# Lecture Notes: A Nanobody Against a DUF771 Domain-Containing Protein

The target is a DUF771 domain-containing protein from Ligilactobacillus, and the binder is a nanobody. Residues are numbered sequentially along each chain as shown.

Target: MSPIEITVDQKYVENLVNSRIDDLLNQDLLGITWSLDEFRKKCCGNKSRAWVALYIFSRFNDEITGPDGWLIRANARGQQNIIFAKAAKEWMEENRQRIDWRAKLPR

Starting nanobody: QVQLVESGGGLVQAGGSLRLSCAASGSTLSNYAMGWYRQAPGKQRELVAAILDDGSTYYADSVKGRFTLSRDNAKNTVYLQMNSLKPEDTAVYYCNVYSKDDYWGQGTQVTVSS

Predicted starting complex, target first:
């Protein structure tokens, strides 16, 4: 982004531009659903399916499922999880400090 | 709120078998990873077996090949089949649902006599 020569607070302008960029990126996710593999890649640093299921889906199940949630769990064999992309991204941004990113699967 | 009730414990001779059950109410167990833990007197509680929502299972080395964990979604129940039991398996066995709220049952006693 090019420097702005206006002498009014450069940090205020940077914050405004960053807010607009965030709005545009969130608009691109409207109506988009993700598979588990897309969610792992986009939001989880490509952590394994088992890792995500344990440390995100199971741990936070009550928050992320239900009428206002972003995750529809597979109900039967062969069904896929459905992730509402916009809400999932927002939740991950707000809650990444609650996730134990260094946790390992049980042995 | 998830409420867990363990059952199936008891007294058994070494080499015998028991099947523990953990029945849940208040939520669907299939949405959670679940674990069985045990605690012998004077010892820390230790993980015995875990099952993920996709049915994948993990076992402590001390029980591999002897214990089998399974889930029956229709009954909202998980089972721990315990074969070839040894006196060192004597403990209170606890069912746990992995959640930020950390739900536990009251425990069921397993006693293996030599």
């Amino acid at each position: 982004m090019s420097p702005i020569e206006i002498t009014v607070d450069q940090k205020y302008v940077e914050n405004l531009v960053n807010s607009r960029i965030d709005d545009l990126l969130n608009q691109d996710l409207l109506g988009i659903t993700w598979s588990l593999d897309e969610f792992r890649k986009k939001c989880c640093g490509n952590k394994s399916r088992a890792w995500v299921a344990l440390y995100i889906f199971s741990r936070f199940n009550d928050e992320i499922t239900g009428p206002d949630g972003w995750l529809i769990r597979a109900n039967a064999r062969g069904q896929q999880n459905i992730i509402f992309a916009k809400a999932a991204k927002e939740w991950m941004e707000e809650n990444r400090q609650r996730i134990d990113w260094r946790a390992k699967l049980p042995r | 709120q998830v409420q867990l009730v363990e059952s199936g414990g008891g007294l058994v001779q070494a080499g015998g078998s028991l099947r523990l059950s953990c029945a849940a109410s208040g939520s669907t167990l299939s949405n959670y990873a679940m674990g069985w833990y045990r605690q012998a007197p004077g010892k820390q509680r230790e993980l015995v077996a875990a099952i993920l929502d996709d049915g994948s299972t993990y076992y402590a080395d001390s029980v591999k090949g002897r214990f089998t964990l399974s889930r029956d979604n229709a009954k909202n129940t998980v089972y721990l089949q315990m074969n070839s039991l040894k006196p060192e398996d004597t403990a209170v066995y606890y069912c746990n649902v992995y959640s930020k709220d950390d739900y536990w049952g009251q425990g069921t006693q397993v006693t293996v006599s030599s």

Structures and binding outcomes alike are computed: models generate each interface and a scoring step predicts its effect, so nothing here is measured.

## The first CDR loop, positions 31 to 33

The first substitution is Asn31 to Gly, in the binder's first CDR loop. It is worth a look, because it is predicted to improve binding to the target by a large margin. In the starting design, Asn31 rests against target Asn61 while its backbone hydrogen-bonds to target Arg73. Gly31 has no side chain to rest there, but keeps the backbone bond. Elsewhere, binder Asp53 loses its salt bridge to Arg73, and binder Tyr98 loses its packing on Tyr55 and Arg59. The contacts therefore do not explain the gain; they show only that the Asn31 side chain is dispensable in the model. This design becomes the current lead.

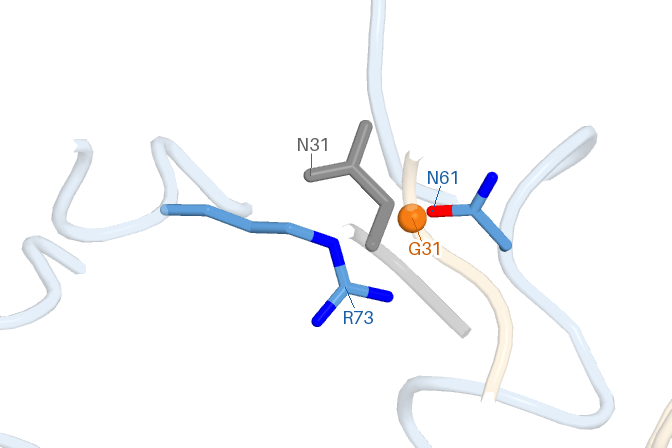
Asn31 to Gly, with the old side chain in gray, the new residue in orange and target residues Asn61 and Arg73 in blue. The close-ups each come from a single predicted structure, whose polar contacts are dashed; the text counts only contacts that most of the models share.

Next comes Tyr32 to Ala, one position along the same loop. On the matter of this substitution, predicted binding suffers badly. In the current lead, the Tyr32 ring packs against target Ser58 and Asn61. Alanine offers only a methyl group, and the model no longer settles on a reliable placement for the binder. A likely reason is the loss of the broad aromatic surface. The current lead stays.

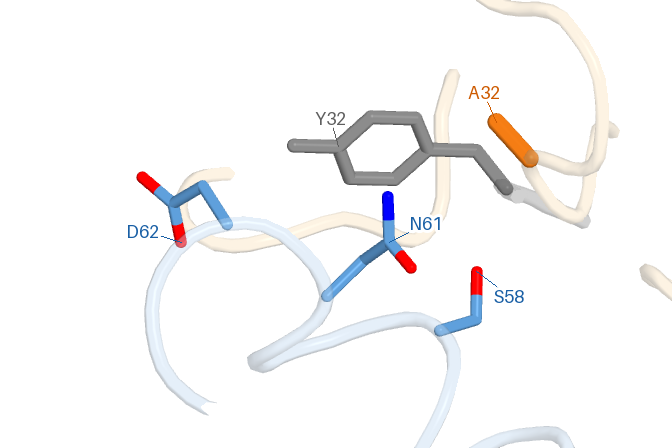
Tyr32 to Ala, laid onto the earlier design's pose, beside target residues Ser58, Asn61 and Asp62.

At the neighboring position, the substitution is Ala33 to Val. The Val33 form of the binder is predicted to grip the target less tightly, a plain loss rather than a collapse. Ala33 gives a backbone hydrogen bond to target Ser58. Val33 keeps that bond and adds packing on Leu54 and Ser58. Binder Asp53 regains its salt bridge to Arg73, and binder Tyr58 gains contacts with Arg107, yet binder Leu52 no longer packs on Leu54. The added bulk may disturb a close fit, although most of the listed contacts would suggest a better result. The Gly31 design remains the lead.

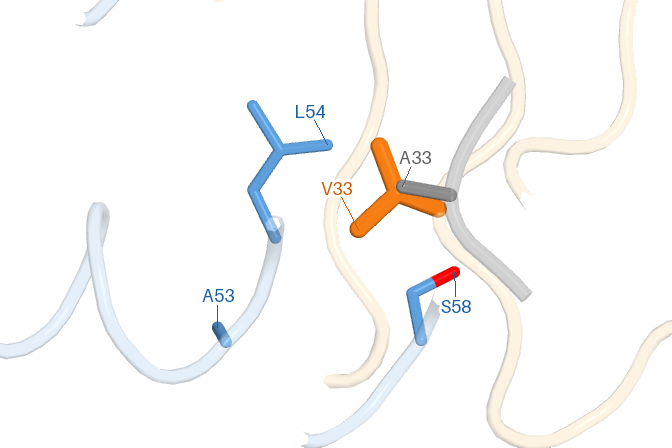
Ala33 to Val, with target residues Ala53, Leu54 and Ser58.

Tyr32 to Thr returns to the aromatic position. Binding with Thr32 is predicted to worsen greatly. The lead's tyrosine packs on target Ser58 and Asn61; threonine keeps a hydroxyl group but has no ring, and no dependable interface emerges from the modelling. This suggests that a hydroxyl on a small side chain cannot stand in for the aromatic surface. The substitution is not carried forward.

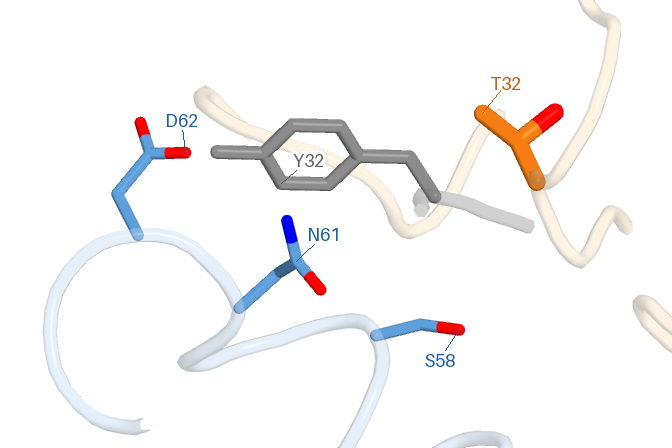
Tyr32 to Thr, with target residues Ser58, Asn61 and Asp62.

Ala33 to Leu tries a larger hydrophobic side chain than valine. Against the target, Leu33 makes for a much worse binder, according to the prediction. The alanine it replaces contributes a backbone hydrogen bond to Ser58, and with leucine the modelled binding arrangement becomes unreliable. Together with the milder loss for valine, this points to limited room for bulk at position 33. The current lead is unchanged.

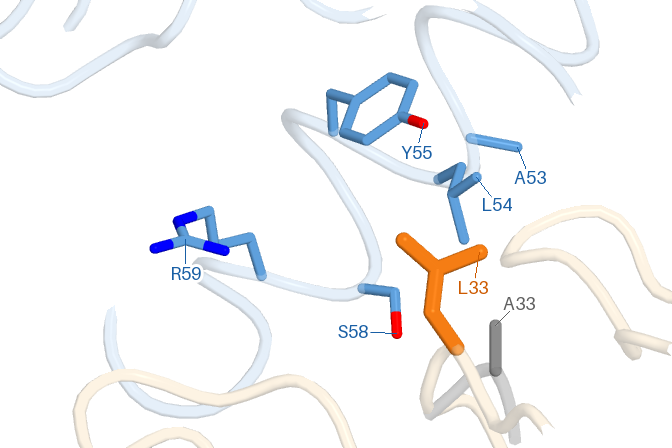
Ala33 to Leu, laid onto the earlier design's pose, with target residues Ala53, Leu54, Tyr55, Ser58 and Arg59.

## The third CDR loop, positions 98 and 99

Attention moves to the third CDR loop. Tyr98 to Glu: a far worse binder, by prediction. In the lead, Tyr98 packs on target Leu54, and its backbone hydrogen-bonds to Ser58. Glutamate replaces an aromatic ring with a negatively charged chain, and the model cannot place the resulting binder with confidence. A charge is probably a poor partner for the hydrophobic side chain of Leu54. Tyr98 stays in the lead.

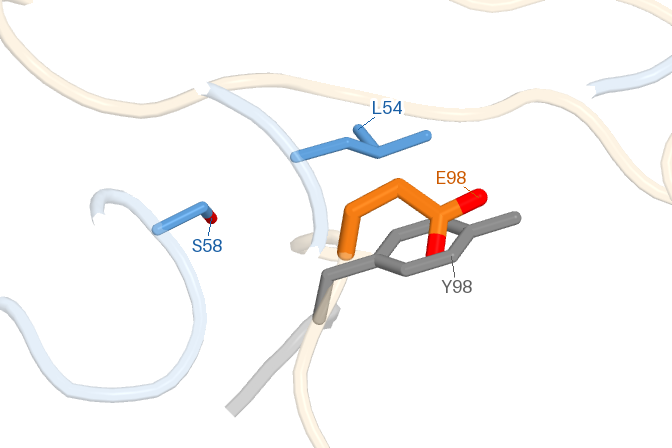
Tyr98 to Glu, with target residues Leu54 and Ser58.

Ser99 to Trp tests the adjacent residue. It is worth a look, because it is predicted to impair binding to the target severely. Ser99 makes only slight contact with target Ser58 and Arg59. Tryptophan is far larger, and the predicted interface loses its definition. Crowding is a plausible reason, since a small residue sits close to the target here. The lead keeps Ser99.

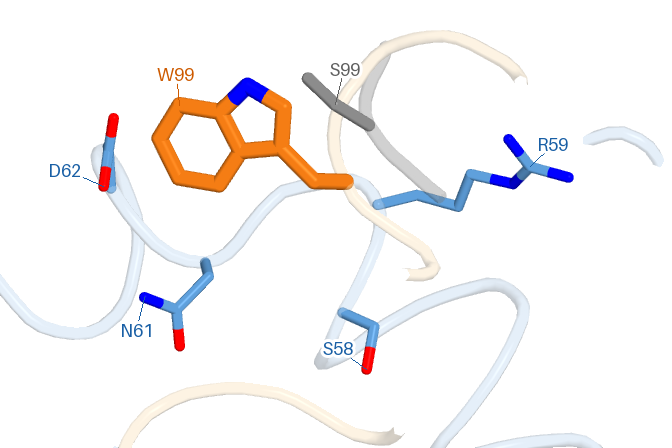
Ser99 to Trp, with target residues Ser58, Arg59, Asn61 and Asp62.

Ser99 to Pro changes the same residue in another way. On the matter of this substitution, predicted binding again suffers heavily. The slight contacts of serine with Ser58 and Arg59 give way to an interface the model cannot pin down. Proline is not especially large, so size alone is an unlikely cause; its rigid ring may restrict the loop's backbone. This design is set aside.

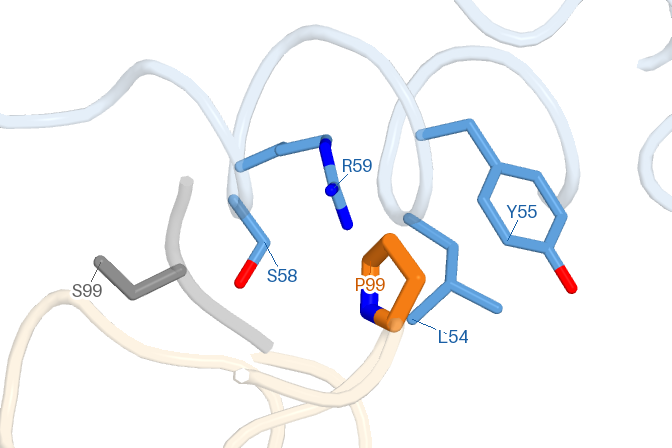
Ser99 to Pro, laid onto the earlier design's pose, with target residues Leu54, Tyr55, Ser58 and Arg59.

## The first loop again, positions 31 and 32

Gly31 to Ala adds one methyl group at the position changed in the lead. The Ala31 form of the binder is predicted to grip the target far less tightly. Gly31 reaches target Arg73 through a backbone hydrogen bond; with Ala31, no trustworthy arrangement is found. Glycine's extra backbone freedom may matter here, but the contacts cannot confirm it. Gly31 is retained.

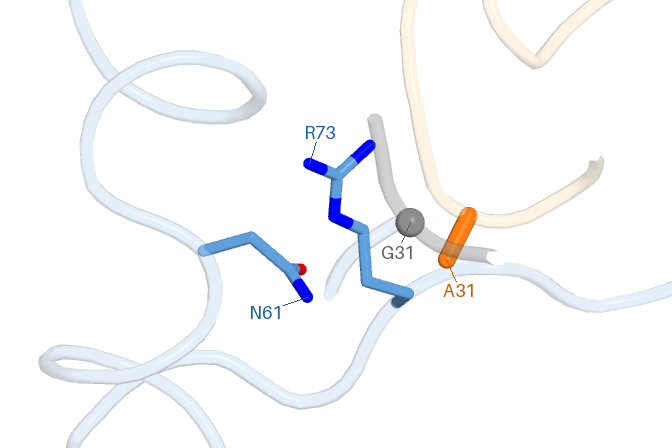
Gly31 to Ala, with target residues Asn61 and Arg73.

Tyr32 to Asp puts a negative charge where the aromatic ring sits. Binding with Asp32 is predicted to worsen greatly. The packing of Tyr32 on Ser58 and Asn61 has no confident replacement in the model. Aspartate lacks the ring, and its charge would probably be unwelcome near target Asp62, which is also negative. The lead continues with Tyr32.

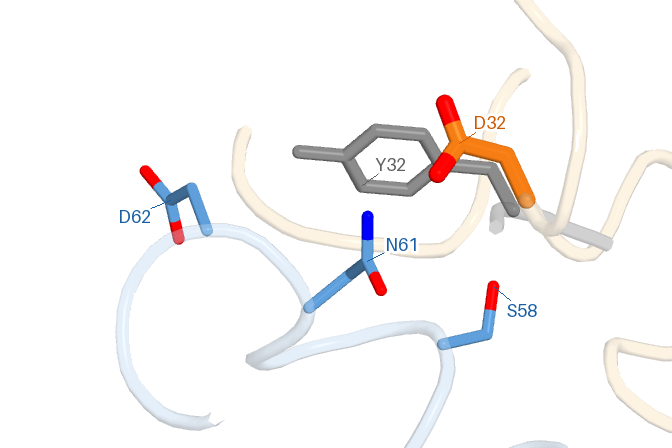
Tyr32 to Asp, laid onto the earlier design's pose, with target residues Ser58, Asn61 and Asp62.

## The charged tip of the third loop, position 100

Lys100 to Pro alters the binder's main charged contact. Against the target, Pro100 makes for a much worse binder in the prediction. Lys100 forms salt bridges with target Asp62 and Glu63, packs on Glu63 and shares a backbone-to-backbone hydrogen bond with Arg59. Proline carries no positive charge to answer those acids, which probably contributes to the loss of a dependable modelled interface. Lys100 remains.

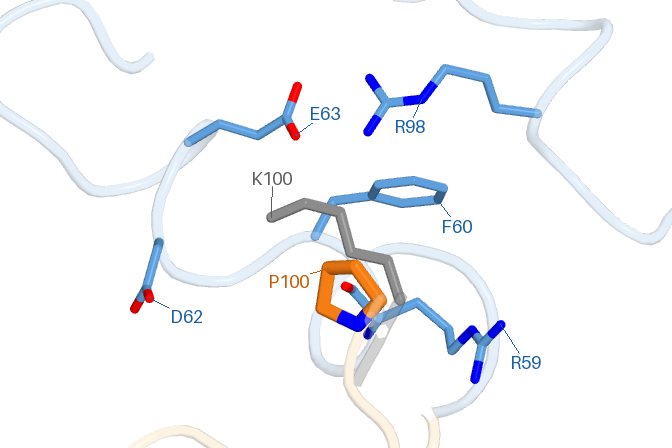
Lys100 to Pro, with target residues Arg59, Phe60, Asp62, Glu63 and Arg98.

## The aromatic position of the first loop, position 32

Tyr32 to Asn: a far worse binder, as modelled. Asparagine is polar and uncharged, so it avoids aspartate's negative charge, but it also lacks the ring that packs on Ser58 and Asn61. The predicted placement is again unreliable. Removing the charge problem does not appear to make up for the missing aromatic surface. The lead is unchanged.

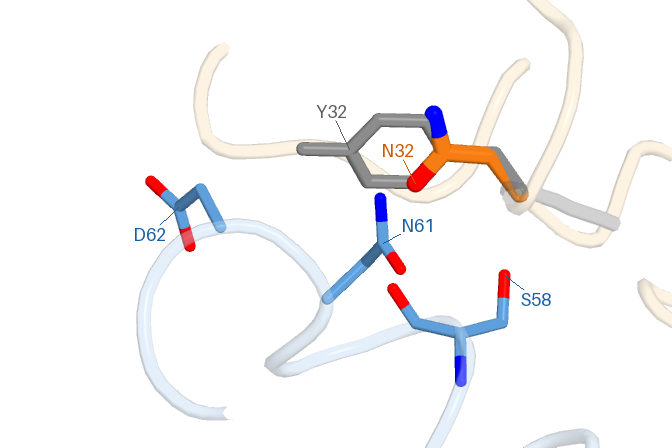
Tyr32 to Asn, laid onto the earlier design's pose, with target residues Ser58, Asn61 and Asp62.

Tyr32 to Ser supplies a small hydroxyl-bearing side chain. It is worth a look, because it is predicted to impair binding to the target by a large margin. Serine cannot cover Ser58 and Asn61 as the tyrosine ring does, and the model reaches no firm interface. As with threonine, the likely shortfall is aromatic surface. Tyr32 stays.

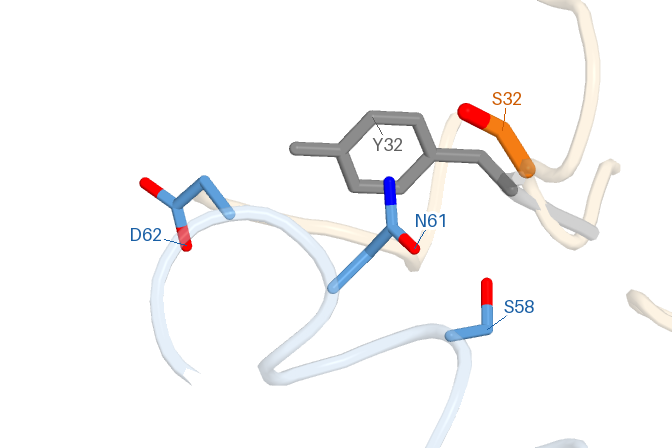
Tyr32 to Ser, laid onto the earlier design's pose, with target residues Ser58, Asn61 and Asp62.

Tyr32 to Met offers a long, hydrophobic side chain without a ring. On the matter of this substitution, predicted binding suffers greatly. Methionine brings more bulk than alanine or serine, yet the contacts with Ser58 and Asn61 are not recovered in any confident model. This suggests that hydrophobic bulk alone is not enough. The substitution is dropped.

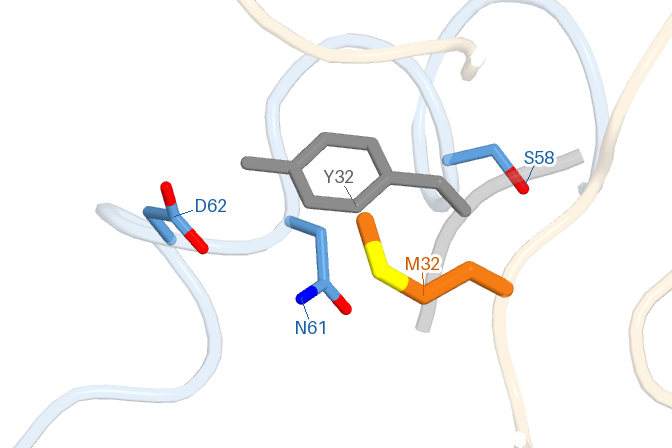
Tyr32 to Met, with target residues Ser58, Asn61 and Asp62.

## The third loop, positions 101 and 98

Asp101 to Arg reverses a charge near the end of the third loop. The Arg101 form of the binder is predicted to grip the target about as tightly as the lead. Neither residue makes a steady target contact, which fits the small effect. Some contacts appear elsewhere: binder Leu52 packs on Ala53, and binder Asp61 meets Arg107. They bring no clear predicted benefit. The lead keeps Asp101.

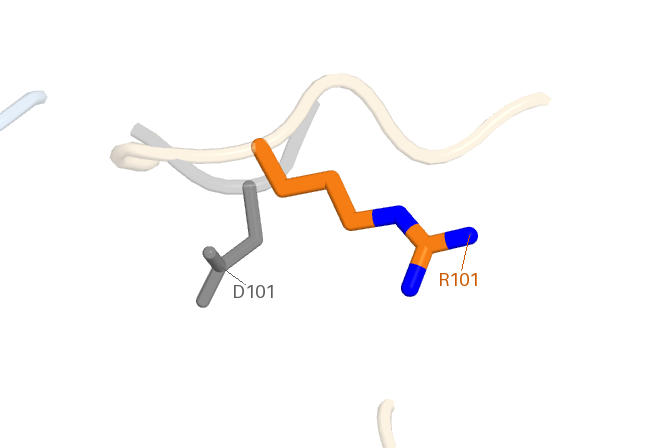
Asp101 to Arg, where no target residue is close enough to be drawn.

Tyr98 to Phe removes a hydroxyl group but keeps the ring. Binding with Phe98 is predicted to improve, by a plain step. Packing on Leu54 and the backbone bond to Ser58 persist, while packing on Tyr55 and a backbone-to-backbone hydrogen bond with Arg59 are added. Binder Ala50, Leu52 and Ala60 also gain contacts, with Leu54, Ala53 and Pro106 respectively. A less polar ring probably suits this largely hydrophobic patch. Phe98 joins Gly31 in the new lead.

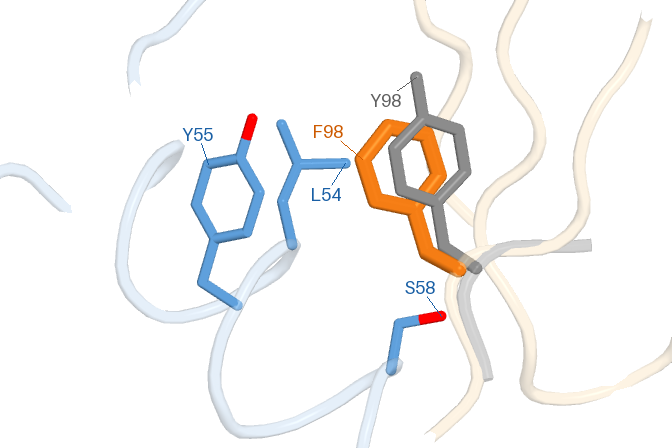
Tyr98 to Phe, with target residues Leu54, Tyr55 and Ser58.

## The second CDR loop, position 53

Asp53 to Trp exchanges a small acidic residue for a large aromatic one. Against the target, Trp53 makes for a better binder, by prediction. Asp53 has only a marginal contact with target Arg73 in the lead. Trp53 packs on Ala53, Ser58, Arg73 and Asn75, and its side chain hydrogen-bonds to the backbone of Ala74. The broader aromatic contact is a reasonable explanation. This substitution is carried forward too.

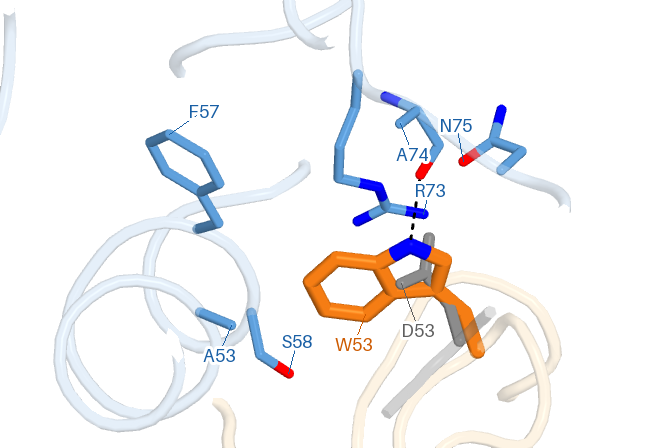
Asp53 to Trp, with target residues Ala53, Phe57, Ser58, Arg73, Ala74 and Asn75.

## The complete interface

The overall best design combines Gly31, Phe98 and Trp53. It is predicted to bind far better than the starting nanobody, with a confidently modelled interface.

Final nanobody: QVQLVESGGGLVQAGGSLRLSCAASGSTLSGYAMGWYRQAPGKQRELVAAILWDGSTYYADSVKGRFTLSRDNAKNTVYLQMNSLKPEDTAVYYCNVFSKDDYWGQGTQVTVSS

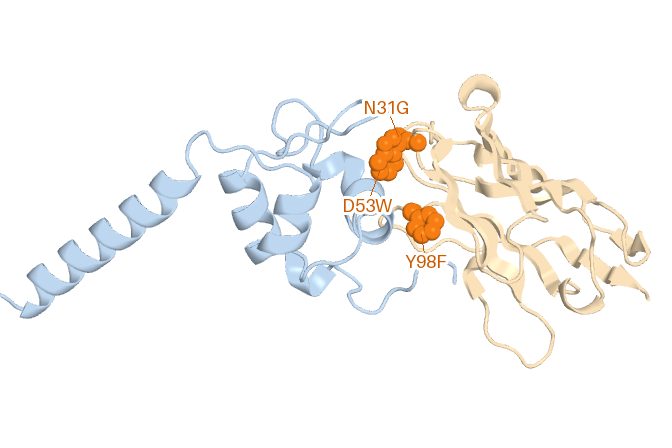
The whole final complex, with the target in pale blue, the binder in pale orange and the side chains that differ from the start as orange spheres.

## What this target wants from a binder

The predictions favor an aromatic residue at position 32, where tyrosine packs on Ser58 and Asn61. Small, polar, acidic and flexible hydrophobic replacements all fare far worse; phenylalanine and tryptophan remain untested there. At position 98, they favor phenylalanine over tyrosine beside Leu54 and Tyr55, and disfavor glutamate.

Position 53 favors tryptophan, which spreads across Ala53, Ser58, Arg73 and Asn75. Position 100 favors lysine, whose positive charge meets Asp62 and Glu63; proline is the only alternative tried, so its lost charge and its altered backbone cannot be separated.

Compact residues suit the tight spots: glycine at 31, alanine at 33 and serine at 99. The predictions advise against even a methyl group at 31, extra bulk at 33, and either tryptophan or proline at 99. Position 101 appears tolerant, at least to a change from aspartate to arginine. The reason for glycine's advantage at 31 remains open, and a longer list of contacts does not by itself promise a better predicted binder, as valine at 33 shows.